User: The target is the regulatory protein Cgi121 from Methanocaldococcus jannaschii: MIIRGIRGARINNEIFNLGLKFQILNADVVATKKHVLHAINQAKTKKPIAKSFWMEILVRASGQRQIHEAIKIIGAKDGNVCLICEDEETFRKIYELIGGEIDDSVLEINEDKERLIREIFKIRGFGNVVERVLEKIALIELKKE

The starting design is a 79-residue minibinder: HKKLIKLIKKLIKEIAKTLIKKGKRDGLDIDDIVAGMVAIHKEIRKQPELGLTDNDEEDVSAFIIGVVKIILAKHGFTV

Predicted starting complex, target first:
Amino acid sequence: MIIRGIRGARINNEIFNLGLKFQILNADVVATKKHVLHAINQAKTKKPIAKSFWMEILVRASGQRQIHEAIKIIGAKDGNVCLICEDEETFRKIYELIGGEIDDSVLEINEDKERLIREIFKIRGFGNVVERVLEKIALIELKKE
Amino acid sequence: HKKLIKLIKKLIKEIAKTLIKKGKRDGLDIDDIVAGMVAIHKEIRKQPELGLTDNDEEDVSAFIIGVVKIILAKHGFTV
Repeated sequence: MIIRGIRGARINNEIFNLGLKFQILNADVVATKKHVLHAINQAKTKKPIAKSFWMEILVRASGQRQIHEAIKIIGAKDGNVCLICEDEETFRKIYELIGGEIDDSVLEINEDKERLIREIFKIRGFGNVVERVLEKIALIELKKE
Repeated sequence: HKKLIKLIKKLIKEIAKTLIKKGKRDGLDIDDIVAGMVAIHKEIRKQPELGLTDNDEEDVSAFIIGVVKIILAKHGFTV
């Protein structure tokens, strides 16, 4: 499984029609690679909310149970993305279509990104933002449907 | 108010003790802190008579783990 940050990607809707095993997230809302790894683990181990494993990653990473809200929160936009692929061949095919520069630093936290993440995930109070995001996505199981 | 204060004191003691024991044995990481936060939320939800909203639960959990992290720092642990 390949997880990479990409700067300057352009989202081409064609990528969703290729039958490829991937997910792509808005890296501006990703709280490090650990956030993504936790979402993947939940997608492997928890009762599915979505119909596919790859959509389940997006849902779990968003901290939402509603798929349309999950897409609004962390769905990829043109710019900084986190590309999650089954294998290197899938990665090459998607990367050829979206372009940009491979740069894992887009997954890291900075002041502007932390402010956005706190707003989007409704994180109040002090504390490590990565820790708080991991908490929020873990709490999906405790939310009422 | 008295029931909530008792719950908060109980959870601080239990979570801090558990995390200190884990930290001395294997070290602590962010996943250990997150597991503690989830445990706090599970315990709070066992007492629906307190009438806590989702926002109240967030505030109580954030307070408890904040105090626990201070205790952990005094025992030489950081995350």

Where do they meet?

Expert: The binder's second and third helices lie against a largely helical site. There the target offers acidic Glu131 and Glu135, nonpolar Val130, Leu134, Leu139 and Leu142, and basic Lys34, Arg124, Arg132 and Lys136, along with His38. All structures and binding outcomes here are computed predictions, not measurements.

User: What does Ile30→Leu do in the first trial?

Expert: Ile30, in the binder's second helix, rests against target Lys34, Val130 and Glu131. Predicted binding is about the same, so the starting design remains the baseline. Leucine keeps target Lys34 and Glu131 but loses Val130, suggesting some latitude in side-chain shape.

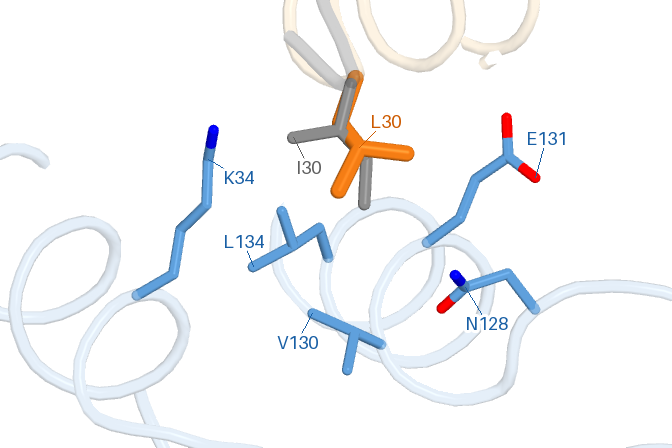
Ile30→Leu near target Lys34, Val130 and Glu131, with the old side chain gray, the new one orange and target residues blue. These views use one predicted model apiece and draw its polar contacts as dashes; the text goes by what most predictions agree on, which may be fewer bonds.

User: What about Ile30→Glu with Met37→Arg?

Expert: Besides Ile30, this replaces a second-helix methionine lying against target Glu135. The pair performs about as well as the baseline in silico and is not kept. Glu30 forms a salt bridge with target Lys34, while Arg37 pairs with target Glu131 and Glu135. The cost of shedding water, and Arg37's closeness to positive target Arg132, may offset those attractions.

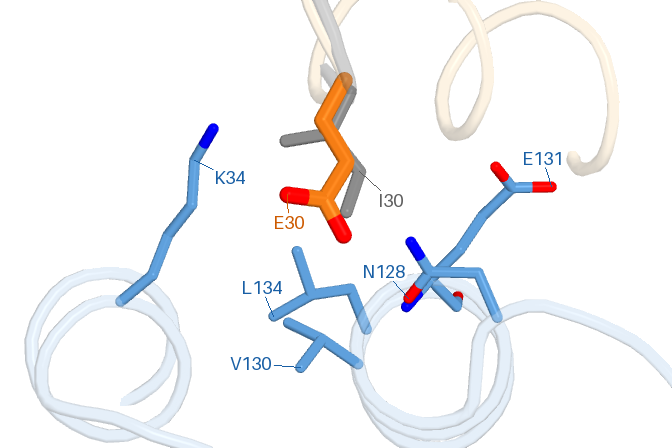
Ile30→Glu beside target Lys34, Val130, Glu131 and Leu134.

User: And Ile30→Arg with Ile33→Asn?

Expert: Both isoleucines touch target Glu131, and Ile30 also meets target Lys34 and Val130. The design is predicted to bind far more weakly and is dropped. No reliable pose emerges, so repulsion from target Lys34 and lost nonpolar packing are only possible explanations.

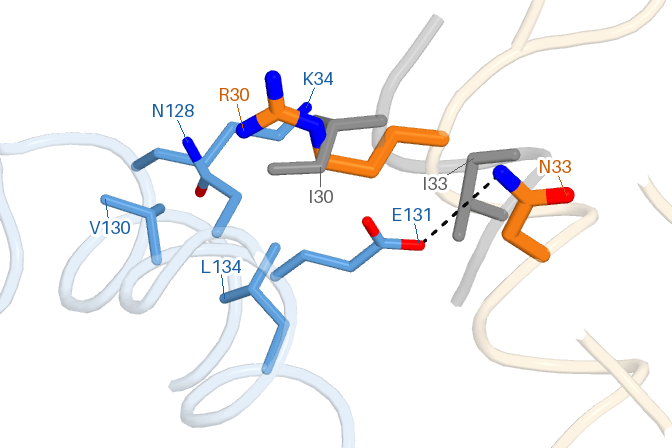
Ile30→Arg and Ile33→Asn with target Lys34, Val130 and Glu131.

User: How does Asp31→Leu fare?

Expert: Asp31, in the second helix, makes a salt bridge to target Lys34 and a hydrogen bond to target His38. The modelled interface holds roughly level, and the baseline stays. Leucine only grazes target His38 and Leu134, but binder Val38 gains packing against target Ala138 and Leu139, which may compensate.

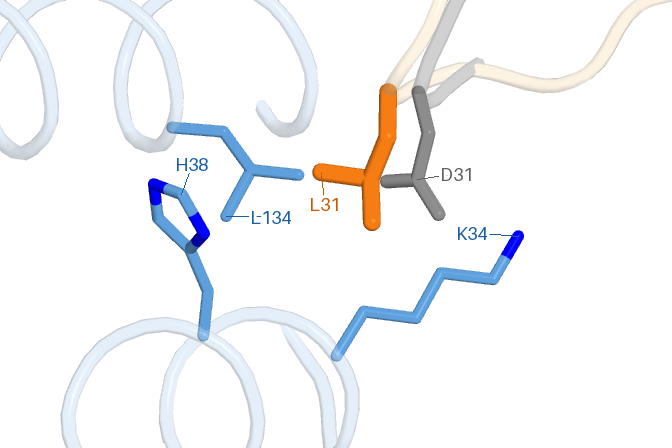
Asp31→Leu near target Lys34, His38 and Leu134.

User: What happens with Glu58→Thr and Lys69→Arg?

Expert: Both sit in the third helix, where Glu58 pairs with target Arg132 and Lys136, and Lys69 with target Glu131. Predicted binding hardly changes, and neither is retained. Arg69 preserves its salt bridge, while Thr58 hydrogen-bonds to target Arg132 and the backbone of target Lys122 and Arg124, apparently an even trade.

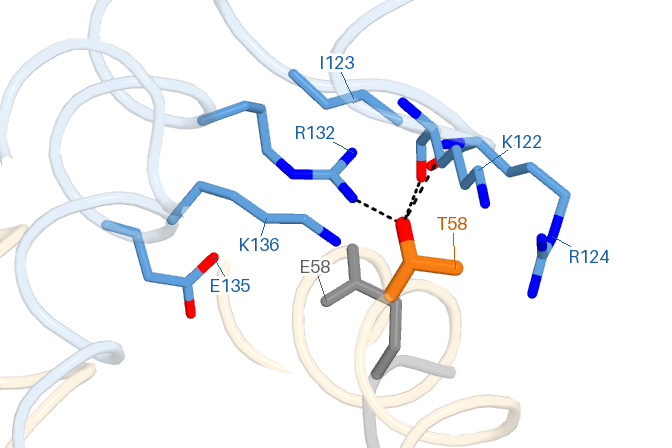
Glu58→Thr among target Lys122, Arg124, Arg132 and Lys136.

User: What does Gln47→Asn do?

Expert: Gln47 lies in a binder loop and has no lasting contact with the target. The modelled interface improves slightly, and Asn47 joins the baseline. Asparagine makes no steady contact either, so the contacts do not explain the gain.

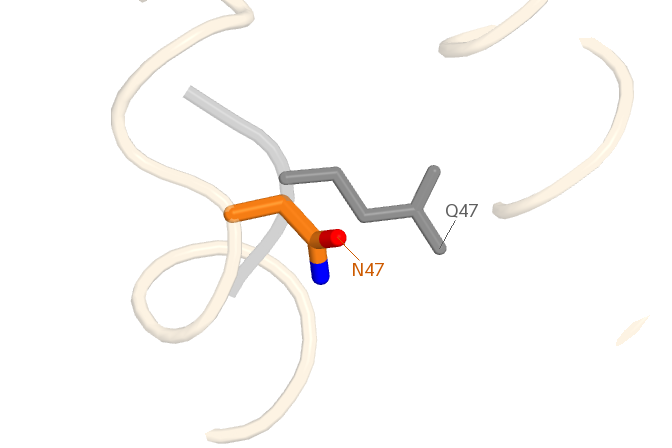
Gln47→Asn, with no target residue near enough to draw.

User: And Met37→Asn with Lys69→Arg?

Expert: Met37 leans on target Glu135, and Lys69 pairs with target Glu131. This design underperforms badly in silico and is discarded, with no dependable pose to inspect. Since Arg69 is tolerated in an earlier pair, suspicion falls on the short, polar Asn37, though this trial does not isolate it.

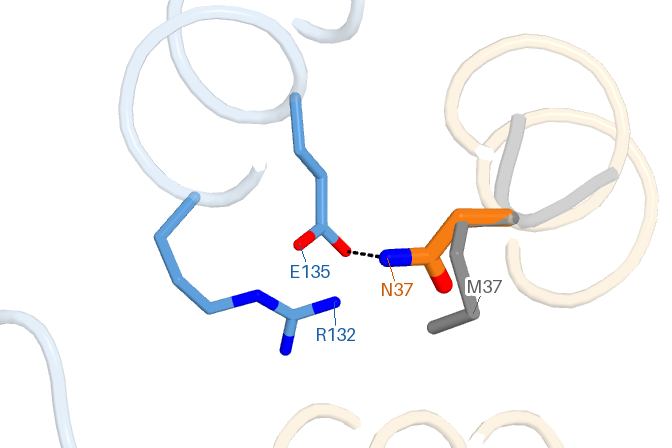
Met37→Asn with target Arg132 and Glu135.

User: How about Met37→Arg with Glu58→Asp?

Expert: Met37 touches target Glu135. In this baseline, Glu58 contacts target Ile123 and Arg124 and pairs with Arg132 and Lys136. The variant is predicted to bind more tightly, and both substitutions carry forward. Arg37 bridges target Glu131 and Glu135, though close to Arg132, while Asp58 keeps only target Lys136. The new charge pairing may help, but neither substitution can take sole credit.

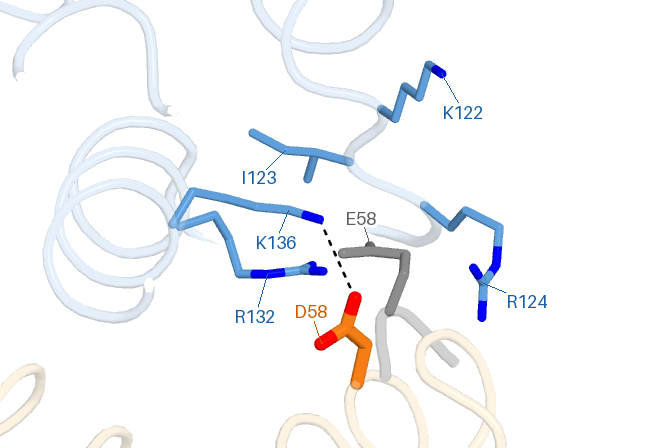
Glu58→Asp near target Arg124, Arg132 and Lys136.

User: What comes of Arg45→Leu with Asp59→Gln?

Expert: Arg45, in the second helix, lies against target Leu142 and hydrogen-bonds to its backbone. Asp59, in the third, pairs with target Arg124. The modelled interface deteriorates, so the baseline stands. Leu45 retains the packing without the hydrogen bond, and Gln59 has no steady partner. Either lost polar link could be responsible.

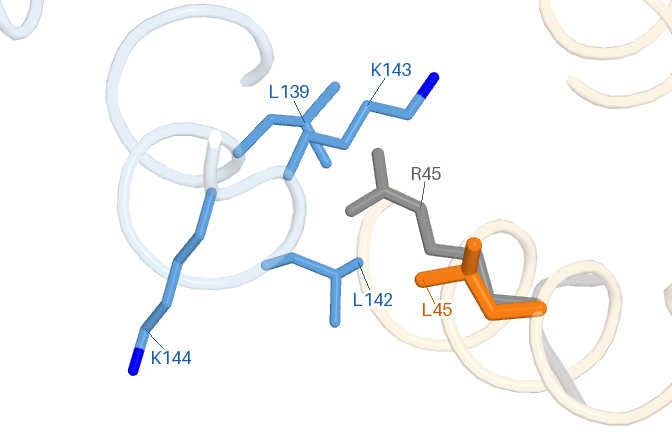
Arg45→Leu beside target Leu139, Leu142 and Lys143.

User: And Ile30→Phe with Val34→Arg?

Expert: Ile30 and its second-helix neighbour Val34 both contact target Glu131 and Leu134, with Ile30 also reaching target Lys34 and Val130. Weaker binding is predicted, and the pair is set aside. The binder shifts, taking Phe30 to target His38, Leu134, Glu135 and Ala138. Arg34 pairs with target Glu141 but approaches positive Lys46. The larger side chains may not fit the original arrangement.

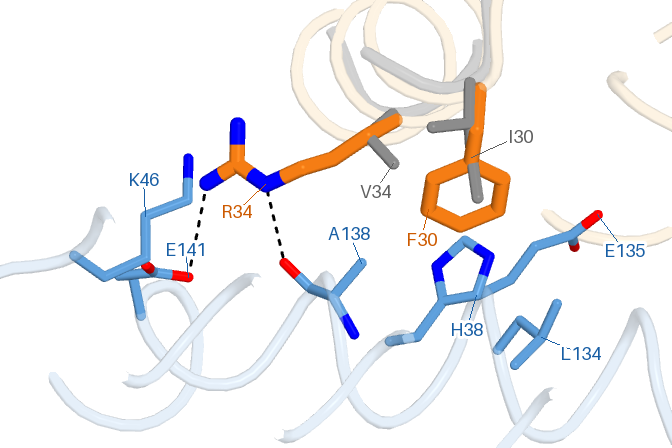
Ile30→Phe and Val34→Arg near target His38, Ala138 and Glu141, with the old binder laid onto the new pose.

User: What about Gly36→Ser with Arg37→Met?

Expert: Gly36, in the second helix, has no stable target contact, while Arg37 bridges target Glu131 and Glu135. The pair outperforms the baseline in silico and replaces it. Methionine packs against both glutamates without putting a positive charge beside target Arg132. Ser36 makes no steady contact, but replacing flexible glycine may stabilize the helix. This trial alone cannot separate the effects.

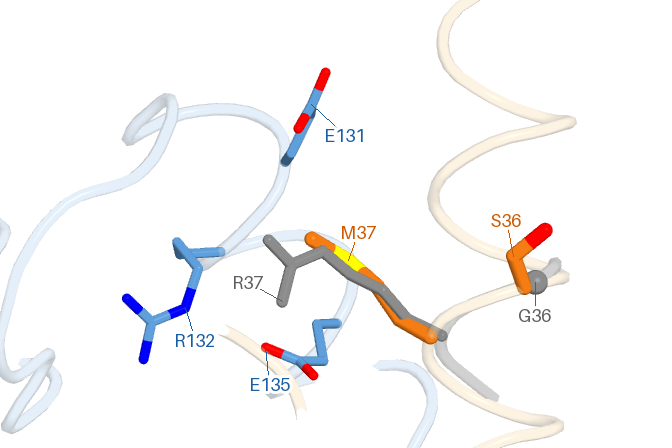
Arg37→Met and Gly36→Ser with target Glu131, Arg132 and Glu135.

User: How do Asp54→Glu and Ser61→Val fare?

Expert: In the third helix, Asp54 brushes target Lys143 and Ser61 hydrogen-bonds to target Glu135. The design is predicted to bind slightly more weakly and is not adopted. Glu54 gains a salt bridge to target Lys144, but Val61 only skims target Glu135. Losing the hydroxyl may outweigh the new bridge.

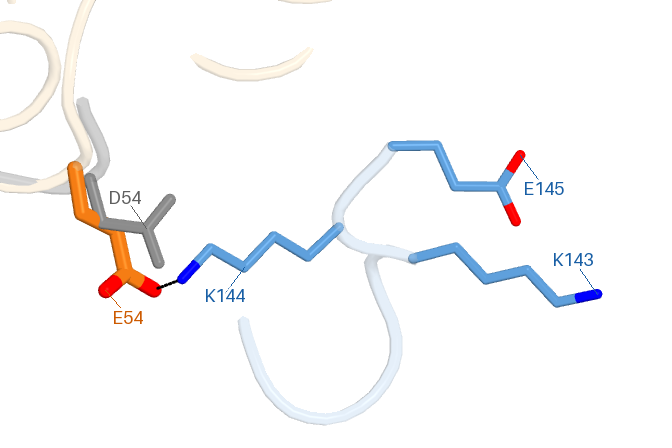
Asp54→Glu near target Lys143, Lys144 and Glu145.

User: What does Met37→Leu do?

Expert: Met37 lies across target Glu131 and Glu135. The modelled interface deteriorates sharply, so methionine stays. The pose shifts, with Leu37 against target Glu135 and Leu139, and binder Ile30 leaving target Lys34, Val130 and Glu131. Being nonpolar seems insufficient here, perhaps because branched leucine lacks methionine's reach and flexibility.

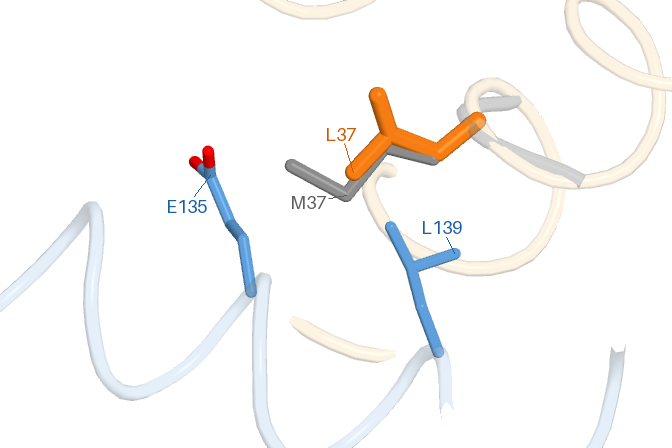
Met37→Leu beside target Glu135 and Leu139, with the old binder laid onto the new pose.

User: And Asn55→Trp with Asp58→Tyr?

Expert: Asn55, in the third helix, rests on target Arg124, and Asp58 pairs with target Lys136. Predicted binding is far weaker, and neither is kept. Trp55 meets target Lys122 and Arg124, and Tyr58 meets target Lys136 and Leu139. The salt bridge disappears, as does binder His41's hydrogen bond to target Glu135. The rings probably substitute poorly for polar groups on this basic patch.

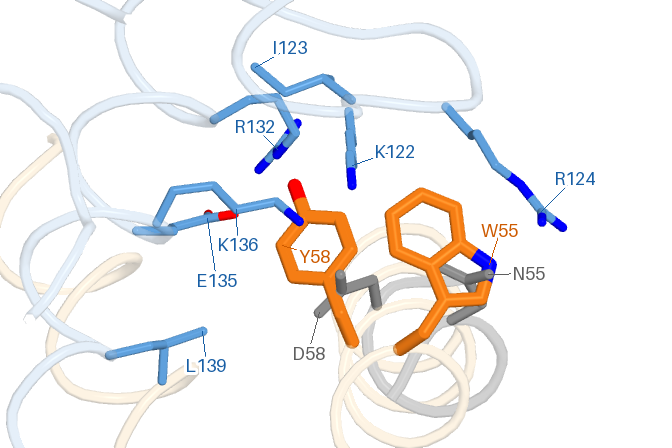
Asp58→Tyr and Asn55→Trp among target Lys122, Arg124, Lys136 and Leu139.

User: What happens with Asp31→Tyr and His41→Asn?

Expert: Asp31 engages target Lys34 and His38. His41, farther along the same helix, hydrogen-bonds to target Glu135 and touches Leu139. The variant underperforms by a wide margin in silico and is dropped. It adopts a different pose, with Tyr31 against target Lys46, Ala138 and Glu141, and Asn41 without a steady partner. Losing both sets of contacts may unseat the helix.

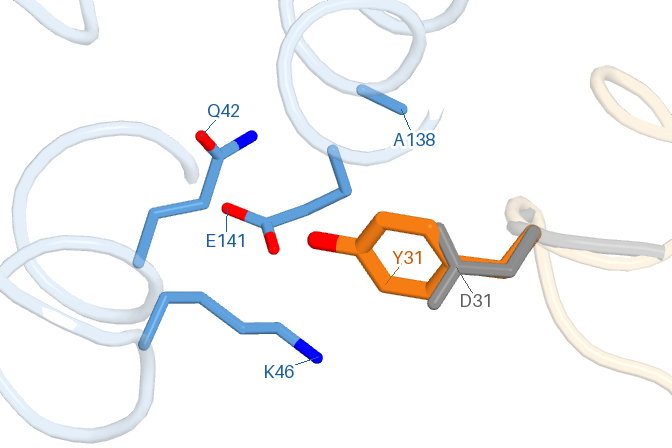
Asp31→Tyr near target Lys46, Ala138 and Glu141, with the old binder laid onto the new pose.

User: How about Asp58→Glu?

Expert: Asp58 forms a salt bridge with target Lys136. Slightly tighter binding is predicted, and Glu58 enters the baseline. The bridge persists, and binder Asn55 regains a backbone hydrogen bond to target Arg124. The longer side chain may let the helix settle more comfortably.

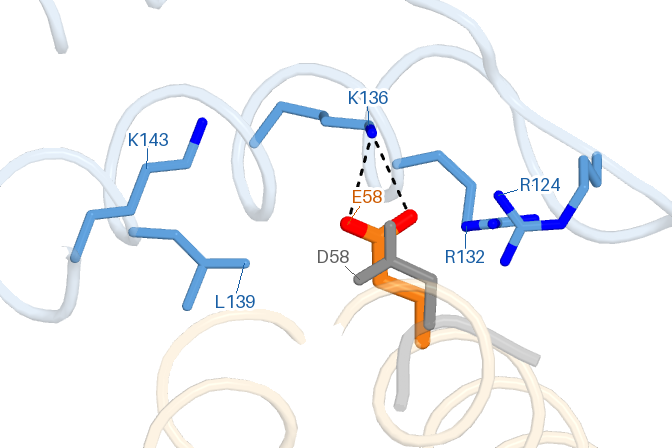
Asp58→Glu beside target Arg124, Arg132 and Lys136.

User: And Met37→Arg on this baseline?

Expert: Met37 still contacts target Glu131 and Glu135. The modelled interface deteriorates, and methionine is retained. Arginine again forms salt bridges to both glutamates while sitting near target Arg132. Since it also appears in a neutral pair and a favorable one, its balance of attraction and repulsion probably depends on the surrounding residues.

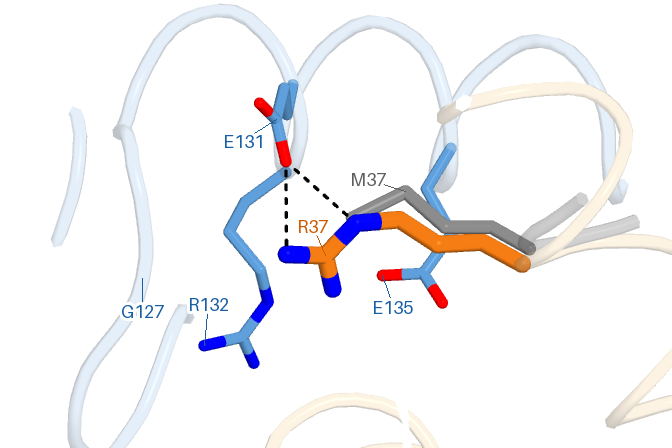
Met37→Arg with target Glu131, Arg132 and Glu135.

User: Which design is best overall?

Expert: The baseline reached with Asp58→Glu, which is predicted to bind far more tightly than the start: HKKLIKLIKKLIKEIAKTLIKKGKRDGLDIDDIVASMVAIHKEIRKNPELGLTDNDEEDVSAFIIGVVKIILAKHGFTV

Positions 37 and 58 are back to their original residues, leaving only Gly36→Ser and Gln47→Asn. The interface is modelled with confidence, yet neither residue steadily touches the target. Ser36 alone separates this design from the lower-ranked baseline just after Gln47→Asn, so it appears to help indirectly.

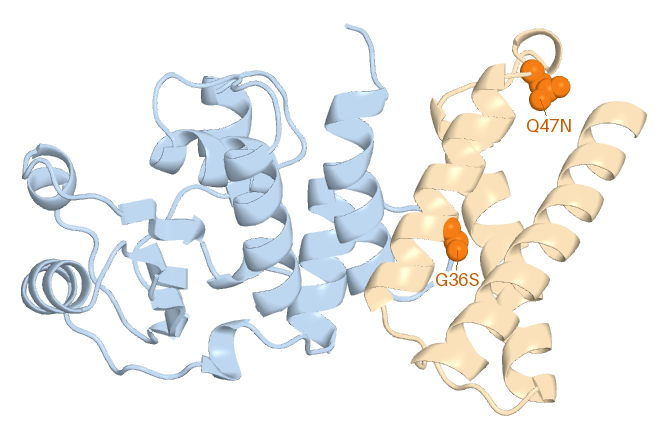
The final complex, with the target pale blue, the binder pale orange and side chains that differ from the start as orange spheres.

User: What does this target want from a binder?

Expert: The predictions favor a second helix with nonpolar Ile30, Ile33, Val34 and Met37 along the target stretch from Val130 to Glu135. Position 37 appears to need a long, flexible side chain: methionine does best in direct comparisons, arginine depends on context, and leucine fares poorly. Position 30 tolerates leucine, and Asp31 is replaceable by leucine too. Farther along, His41 engages target Glu135 and Leu139, while Lys42 and Arg45 cover target Leu142.

On the third helix, they favor polar partners: Asn55 and Asp59 for target Arg124, Glu58 for target Lys136, Ser61 for target Glu135, and a positive residue at 69 for target Glu131. Away from the contacts, they prefer Ser36 and, slightly, Asn47.

They disfavor paired bulky replacements at 30 and 34 or at 55 and 58, Arg30 with Asn33, Tyr31 with Asn41, and removing the polar links at 45 and 59 together. Extra salt bridges alone are no dependable route to tighter predicted binding.